Biochemist: The target is the thiosulfate oxidation carrier protein SoxY from Betaproteobacteria, possibly one domain of it, which carries sulfur intermediates while thiosulfate is oxidized. The binder is a minibinder of 67 residues. Here are the two chains.

Target SoxY: MPRRSFLQLMLGVGASLLWVPVNALAALWNKAAFEATTAPGAVKGLNVTEEIPSKEIELVAPDFAENGAVVQVEVRSRIANTEAIAILADKNPTPLIANFMFSNGAEPAVITRIKMAETSNVRVIVKAGGKYFTAEKLVEVSLSGC

Starting binder: QEYTDIEIDVPLGQPGSKRFEFKKEKGKKYRVTIKILTPEGKIIIIIIEFKGDNFTEDFEEIEEENQ

Co-folded model of the target and the binder:
Amino acid sequence: MPRRSFLQLMLGVGASLLWVPVNALAALWNKAAFEATTAPGAVKGLNVTEEIPSKEIELVAPDFAENGAVVQVEVRSRIANTEAIAILADKNPTPLIANFMFSNGAEPAVITRIKMAETSNVRVIVKAGGKYFTAEKLVEVSLSGC
Amino acid sequence: QEYTDIEIDVPLGQPGSKRFEFKKEKGKKYRVTIKILTPEGKIIIIIIEFKGDNFTEDFEEIEEENQ
């Protein structure tokens, strides 16, 4: 039985048509961010200079996950002109889990299932208007799982 | 600094939730580009970068209740 990861994206029709980089420039893999072994290192690798706590980021995650290999996380940004959402689990061996980039009116909302190595904050960083906003939630994970 | 590129074209996208499935391999880096043609004729682009190791290996259930 083949096994695959799923990403569920909220699809919206926005009115903003600023850029259409149809032929995405060959963006280099952000090694500094994705290979960082600490949450602060990953944040620095994303070139985040200042994190602004914001309640306009809806972060939904369980308080307790009995299976750390399958933790459902829902993120919606209500911040105007949201360009990207990054999801981190602070205590994972490589805390940066994924970076989602939105253009041409894509609704900045995602539902995904992540692996958490141990109890830690799930952290979200939203890039909007040249600024970086953050939200986080502590998720307890059963120590018998991984 | 290489990654696996996956392109997904959705020729007639509707507002709402859309589930995407892809095969991932351990240790691989991915960039998924999703292009959605809306009924109004606009192209929505979403780019996702991730390591396969940070996602569950199990097949996710389809979510149908997002409106």

How does the starting design sit?

Structural biologist: Its fourth strand, roughly Lys42 to Lys51, lies along the target strand that runs from Ile97 to Ser103. Binder residues Ile45, Ile47 and Glu49 pair backbone to backbone with the target's Ser103, Met101 and Asn99. Between them, Ile44, Ile46, Ile48 and Phe50 pack on target residues such as Ala106, Phe102, Phe100 and Ala98. The binder's second strand runs beside the target's N-terminal stretch, around Phe6 to Leu11. At the edges, binder Lys29 forms a salt bridge with target Glu35, and binder Glu57 forms one with target Lys115. All of this is modelled: both the structures and the changes in binding come from prediction, not from measurement.

Biochemist: Start with K42N, at the beginning of strand 4. What does the lysine do there?

Structural biologist: Little. Lys42 only grazes the target's Gly14 and Ala15. With asparagine, predicted affinity falls, and the current lead stays as it is. The model no longer places the variant reliably on the target, so there are no new contacts to read. Asparagine is shorter and uncharged, but the contacts don't show why that should matter here.

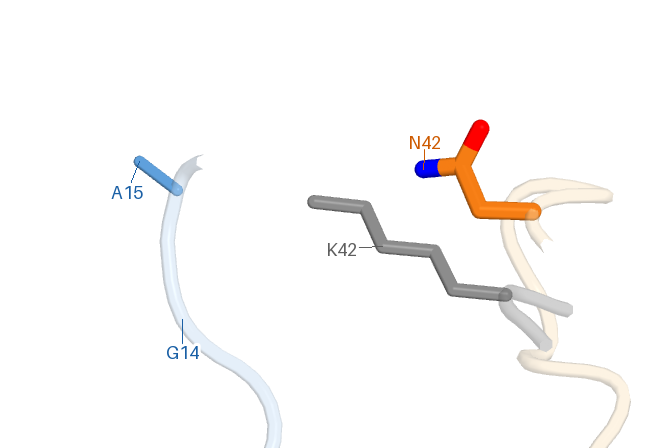
Close-up of K42N, with the old side chain in gray, the new one in orange and the target's Gly14 and Ala15 in blue. These views use one predicted model apiece and draw its polar contacts as dashes; only those that persist from model to model count as bonds in the text.

Biochemist: Next is G16V, in the loop just before strand 2.

Structural biologist: Gly16 has no side chain to offer, but its backbone hydrogen-bonds with the backbone of target Leu11. The valine variant is much less likely to bind, by the model, and is not carried forward. No dependable placement remains, and the Leu11 contact goes with it. Probably the added bulk is poorly tolerated at a spot where glycine sits close to the target.

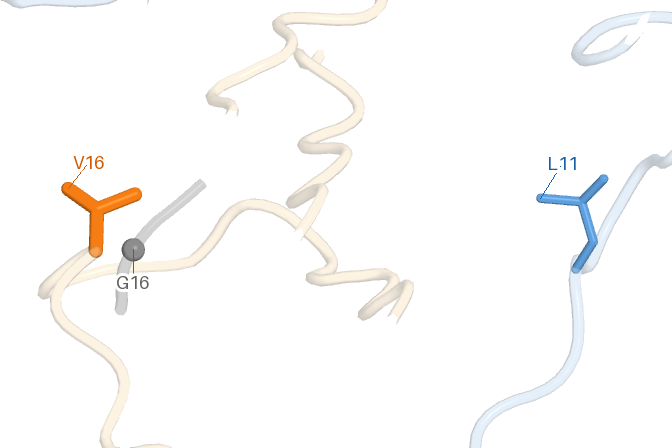
Close-up of G16V, showing the old and new residues beside the target's Leu11.

Biochemist: What about K23W, in the loop after strand 2? That swaps a charge for a large aromatic ring.

Structural biologist: Lys23 sits near target Arg4 without really engaging it. Predicted affinity is about unchanged, so the lead keeps its lysine. Trp23 finds no lasting partner on the target. The binder shifts a little: its Glu49 now packs on target Trp29, while its Asp58 gives up a salt bridge with target Arg3. An aromatic ring probably adds little where it has nothing to pack against.

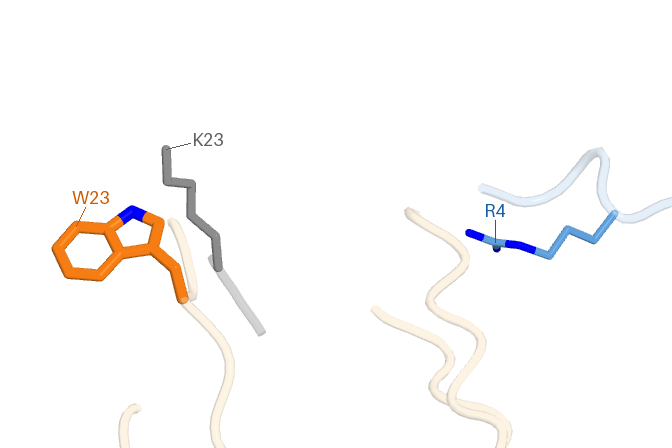
Close-up of K23W, showing the old and new side chains near the target's Arg4.

Biochemist: K18M is in strand 2. Does that lysine do more?

Structural biologist: Yes. Lys18 pairs through its backbone with target Leu9 and packs on target Leu11. As methionine, the variant is less likely to bind, by the model, and the current lead stands. Its placement becomes uncertain, so neither contact can be counted on. Methionine could in principle pack on a leucine too, so the contacts alone don't explain the drop.

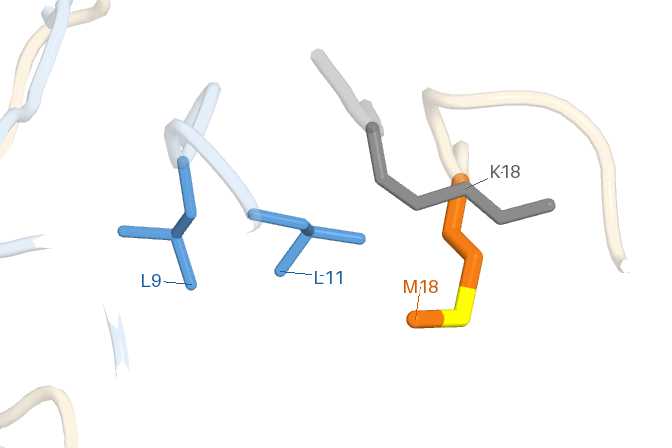
Close-up of K18M, with the variant laid onto the earlier design's pose and the target's Leu9 and Leu11 drawn.

Biochemist: Back to position 16 with G16Y, a bigger side chain than valine, but one with a polar end.

Structural biologist: The glycine is still making its backbone hydrogen bond with target Leu11. With tyrosine, predicted affinity decreases, and Gly16 is kept. Again the model can't settle the complex, and the Leu11 contact is lost. Valine and tyrosine differ in shape and polarity but both add a side chain, so the likeliest common problem is bulk.

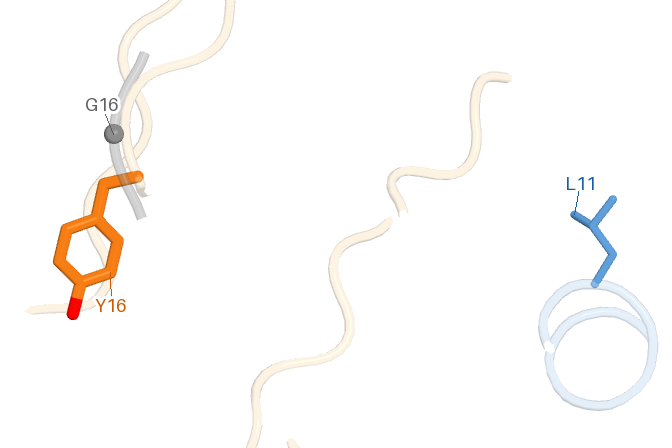
Close-up of G16Y, showing the old and new residues beside the target's Leu11.

Biochemist: Now I47V, in the middle of strand 4. It is a small trim from one greasy side chain to another.

Structural biologist: Ile47 pairs with the backbone of target Met101 and packs on its side chain. Predicted affinity rises, so I47V becomes part of the current lead. Val47 keeps both Met101 contacts. The one listed difference is elsewhere: binder Arg19 now lies near target Arg113, and two like charges would not be expected to help. The contacts therefore leave the gain unexplained; valine's smaller size may simply suit this place.

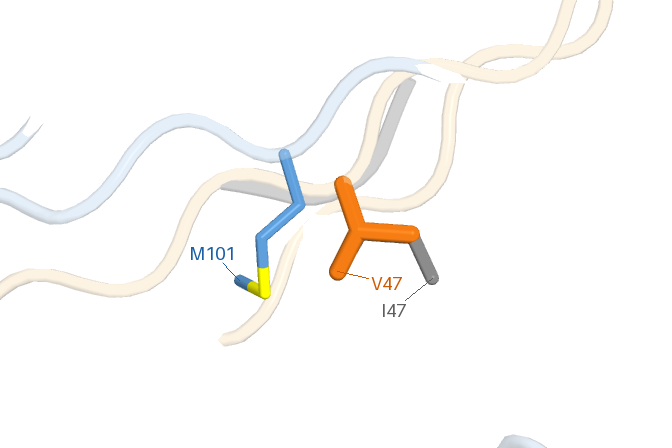
Close-up of I47V, showing the old and new side chains against the target's Met101.

Biochemist: D58V removes a charge at the start of strand 5. What is the aspartate holding in this lead?

Structural biologist: A salt bridge with target Arg113. Even so, the valine variant is about as likely to bind, by the model, and the lead keeps Asp58. Val58 has no stable contact with the target, and the binder settles slightly differently. The salt bridge seems to be worth little in this context, or else the shift makes up for its loss.

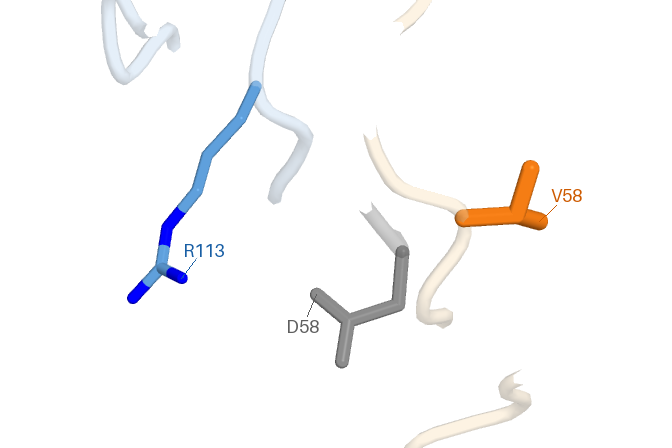
Close-up of D58V, showing the old and new side chains near the target's Arg113.

Biochemist: E7D is in strand 1. The charge stays and the side chain gets shorter.

Structural biologist: Glu7 has no lasting contact with the target here. Predicted affinity hardly moves, and Glu7 stays in the lead. Asp7 has no lasting contact either, though the modelled position drifts a little. A conservative swap away from the target would be expected to matter little.

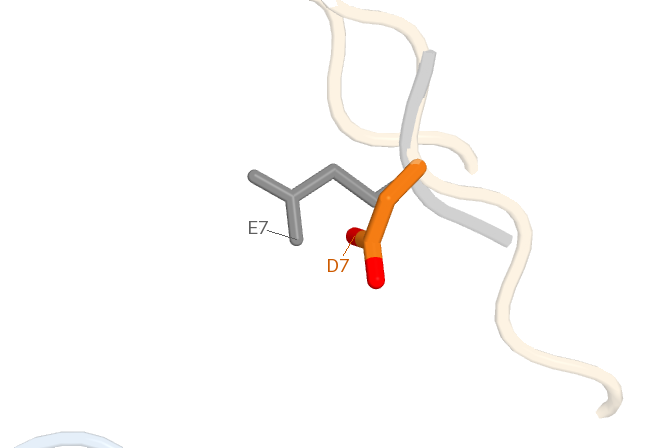
Close-up of E7D, with the old binder laid onto the new pose and no target residue close enough to be drawn.

Biochemist: F50I, toward the end of strand 4, exchanges an aromatic ring for a smaller aliphatic side chain.

Structural biologist: Phe50 packs on target Ala98. With isoleucine, predicted affinity drops steeply, and the phenylalanine remains. The model finds no trustworthy arrangement for the variant. Both side chains are hydrophobic, so greasiness alone is not enough; the size or aromatic character of phenylalanine is probably what counts.

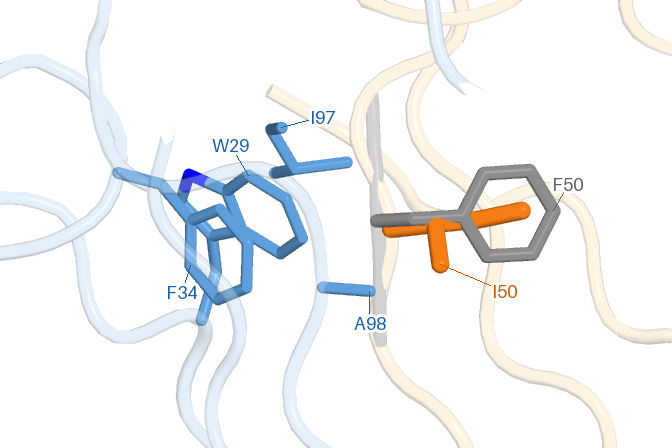
Close-up of F50I, showing the old and new side chains with the target's Trp29, Phe34, Ile97 and Ala98.

Biochemist: Then D53K, in the loop after strand 4, which turns a negative charge into a positive one.

Structural biologist: Asp53 lies near target Lys115, with only slight contact. The lysine variant is less likely to bind, by the model, so the lead doesn't change. Lys53 stays near the same Lys115 while the binder shifts. A positive charge facing another positive charge is a plausible reason for the loss.

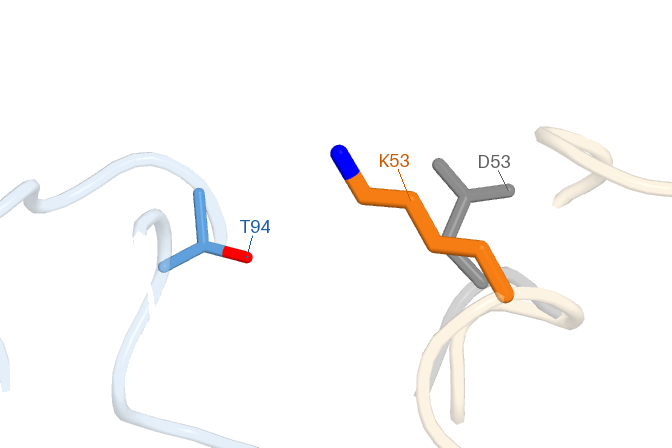
Close-up of D53K, showing the old and new side chains near the target's Thr94.

Biochemist: I45V repeats, two residues earlier in strand 4, the kind of trim tried at position 47.

Structural biologist: Ile45 bonds through its backbone to target Ser103, both in the strand pairing and in one further hydrogen bond. Predicted affinity stays level, and isoleucine is kept. Val45 retains the pairing but not the extra bond. The two side chains are both nonpolar and close in size, which fits so small an effect.

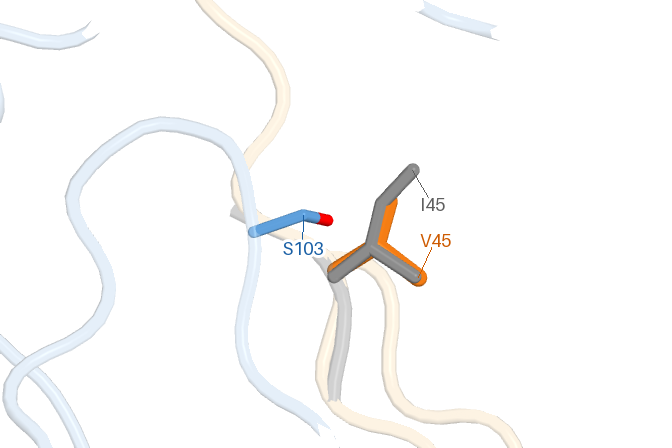
Close-up of I45V, with the old binder laid onto the new pose and the target's Ser103 drawn.

Biochemist: E57A cuts a loop glutamate back to almost nothing. What does Glu57 face in this lead?

Structural biologist: Target Arg113, at the edge of contact. Predicted affinity decreases with alanine, and Glu57 stays. Ala57 makes only slight contact with target Thr112, and binder Phe55 no longer packs on target Ile114. Losing a negative charge close to an arginine is a likely part of the cost.

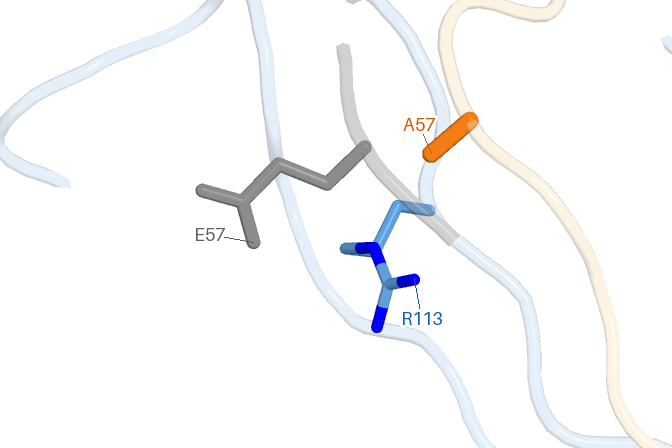
Close-up of E57A, showing the old and new side chains near the target's Arg113.

Biochemist: And E57W, which puts a large ring in the same place?

Structural biologist: The starting point is the same, with Glu57 beside target Arg113. The tryptophan variant is also less likely to bind, by the model, and the lead is unchanged. Its position on the target is no longer well defined. Alanine is small and tryptophan is large, but both lack the negative charge, so charge is the simplest shared explanation.

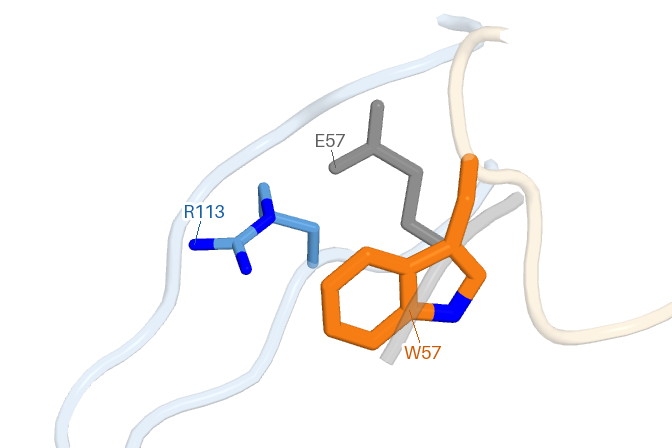
Close-up of E57W, with the variant laid onto the earlier design's pose and the target's Arg113 drawn.

Biochemist: D9N neutralizes an aspartate in strand 1.

Structural biologist: Asp9 has no steady target contact. Predicted affinity is essentially the same with asparagine, and Asp9 remains. Asn9 doesn't contact the target steadily either. After a small shift, binder Arg19 is no longer crowded against target Arg113, yet that brings no visible benefit. A change this far from the contacts would be expected to count for little.

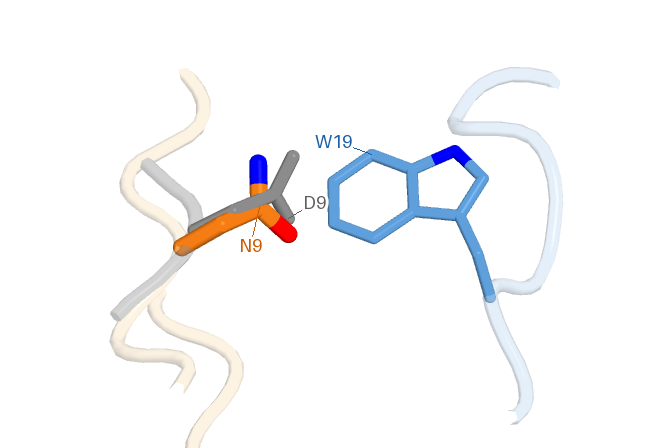
Close-up of D9N, with the old binder laid onto the new pose and the target's Trp19 drawn.

Biochemist: E63L is near the C-terminal end, in the loop after strand 5. It replaces an acid with a greasy side chain.

Structural biologist: Glu63 lies close to target Glu107, touching it only lightly. With leucine, predicted affinity climbs by a large margin, and E63L joins I47V in the current lead. Leu63 now lies near target Ala109 and Val110, though the contact is light. The binder shifts, and its Phe55 gains packing on target Arg113. Taking one acid away from another, and putting a nonpolar side chain near nonpolar residues, probably both help.

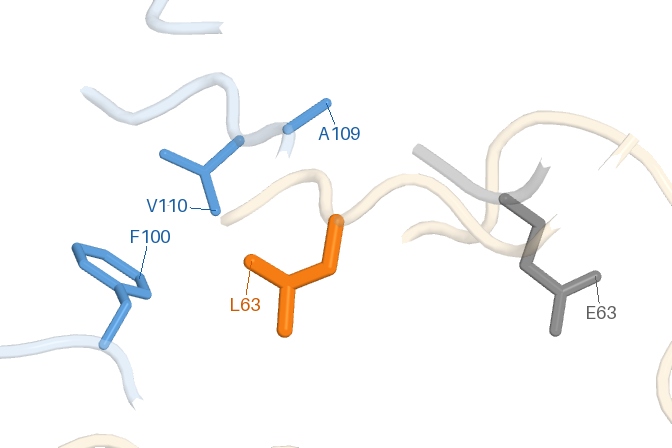
Close-up of E63L, with the old binder laid onto the new pose and the target's Phe100, Ala109 and Val110 drawn.

Biochemist: I45T returns to position 45, this time with a polar side chain about the size of valine.

Structural biologist: In this lead, Ile45 packs on target Val22 and pairs with the backbone of target Ser103. Threonine makes the variant less likely to bind, by the model, and isoleucine stays. Thr45 keeps the Ser103 pairing and adds a backbone hydrogen bond there, but the Val22 packing is gone. Binder Lys51 also leaves target Phe34. Since valine is tolerated here, the polarity of threonine is the likelier fault.

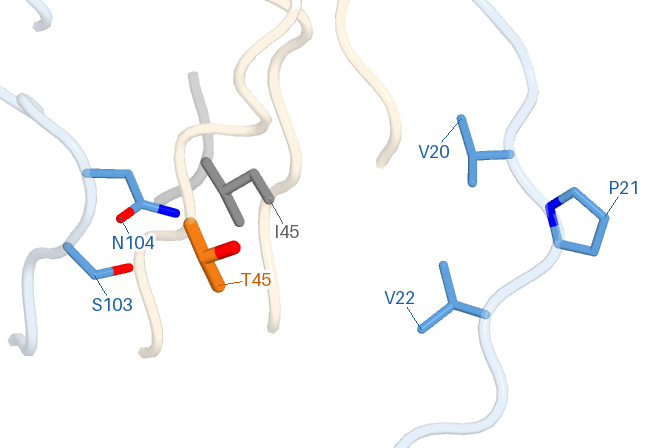
Close-up of I45T, showing the old and new side chains with the target's Val20, Pro21, Val22, Ser103 and Asn104.

Biochemist: E61V, in strand 5, takes away another acid, this one not far from an arginine.

Structural biologist: Glu61 just reaches target Ile111, Thr112 and Arg113. Predicted affinity increases with valine, so E61V is carried forward with the other two changes. Val61 lies lightly against target Ala109. Around it the binder resettles: Asp58 regains a salt bridge with target Arg113 and adds a backbone hydrogen bond to Thr112, while Glu60 pairs with the backbone of Ile111. Phe55 pays for this, losing its packing on target Ile97, Arg113 and Ile114. A nonpolar side chain probably suits a position beside alanine better than a charged one.

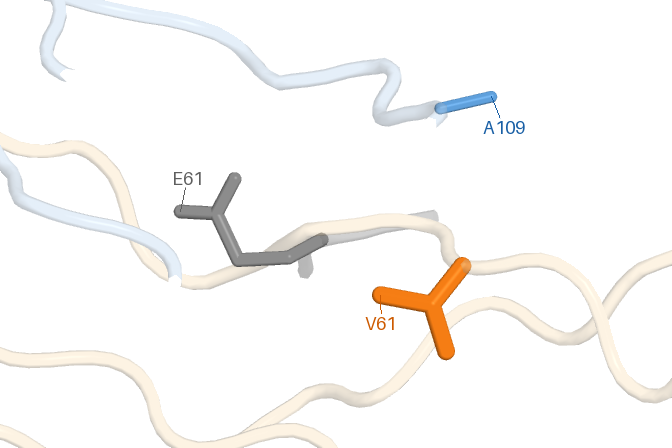
Close-up of E61V, with the old binder laid onto the new pose and the target's Ala109 drawn.

Biochemist: What about E49N, in the middle of strand 4?

Structural biologist: Glu49 packs on target Phe34 and Met101 and pairs with the backbone of Asn99. The asparagine variant is about equally likely to bind, by the model, and Glu49 is retained. Asn49 keeps the Asn99 pairing and the Phe34 packing, and trades Met101 for Trp29. Binder Thr56 also gains a side-chain hydrogen bond to the backbone of target Ala69. With most contacts kept or replaced, the charge seems dispensable here.

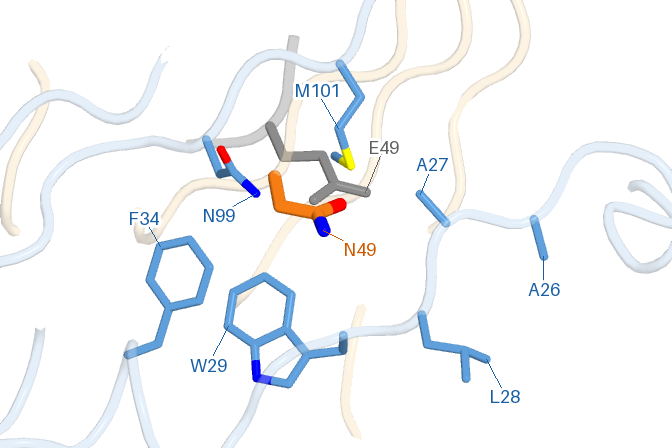
Close-up of E49N, showing the old and new side chains with the target's Ala26, Ala27, Leu28, Trp29, Phe34, Asn99 and Met101.

Biochemist: And F59R, in strand 5, an aromatic ring replaced by a long, charged side chain?

Structural biologist: Phe59 packs on target Phe100. With arginine, predicted affinity falls, and phenylalanine is kept. Arg59 still packs on Phe100, but the binder shifts and the strand 5 contacts of Asp58 with Thr112 and Arg113, and of Glu60 with Ile111, disappear. Some contacts appear elsewhere, including Phe55 on target Ile97. A positive charge in a largely nonpolar setting is a likely reason for the loss.

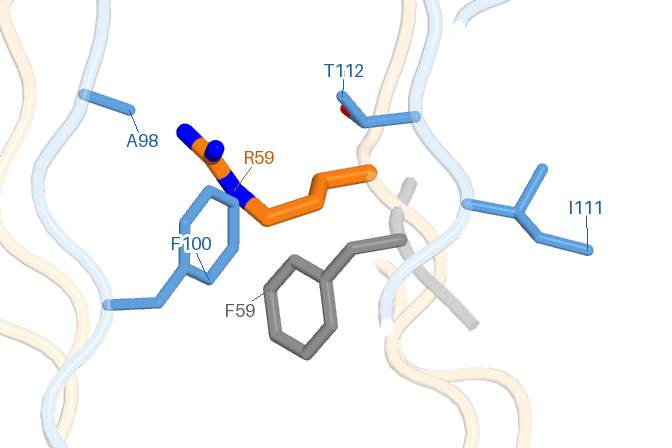
Close-up of F59R, showing the old and new side chains with the target's Ala98, Phe100, Ile111 and Thr112.

Biochemist: So which design comes out on top?

Structural biologist: The one carrying I47V/E63L/E61V, which is predicted to bind far better than the starting design.

Final binder: QEYTDIEIDVPLGQPGSKRFEFKKEKGKKYRVTIKILTPEGKIIIIVIEFKGDNFTEDFEVILEENQ

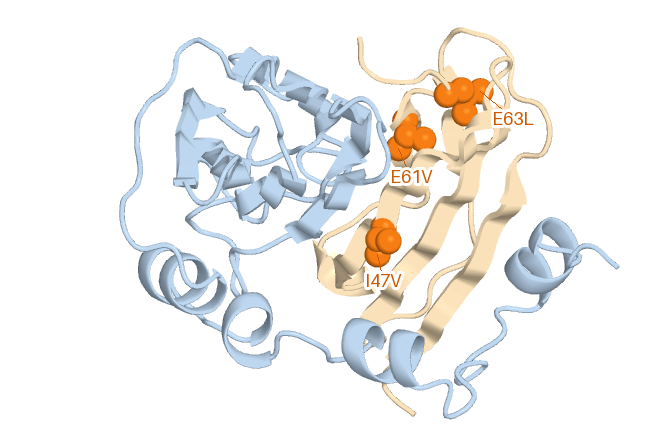
The whole final complex, with the target in pale blue, the binder in pale orange and the side chains that differ from the start as orange spheres.

Biochemist: What does this target want from a binder, then?

Structural biologist: Above all, the predictions favor a strand laid along target residues Asn99 to Ser103. Binder positions 45, 47 and 49 supply the backbone pairing, while 44, 46, 48 and 50 pack on Ala106, Phe102, Phe100 and Ala98. Position 50 favors phenylalanine over isoleucine. Position 45 accepts isoleucine or valine but not threonine, and position 47 does better with valine than isoleucine, for reasons the contacts don't show.

Biochemist: And the second patch, around strand 5?

Structural biologist: There, in the final model, the binder reaches target Ala109 to Arg113. Nonpolar side chains are favored at 61 and 63, and phenylalanine over arginine at 59. Negative charge is favored at 57, near Arg113. Asp58 forms a salt bridge with that arginine, but replacing it cost nothing when tested in an earlier lead, so its value is uncertain.

Biochemist: What is best avoided?

Structural biologist: A side chain at position 16, where glycine is favored, and a positive charge at 53, close to Lys115. Keeping lysine at 18 and 42 is also favored, though the reason is unclear. Positions 7, 9, 23 and 49 tolerated the single change tried at each. Every lesson here rests on one or two substitutions in a particular version of the binder, and whether any of these designs truly binds is still unknown.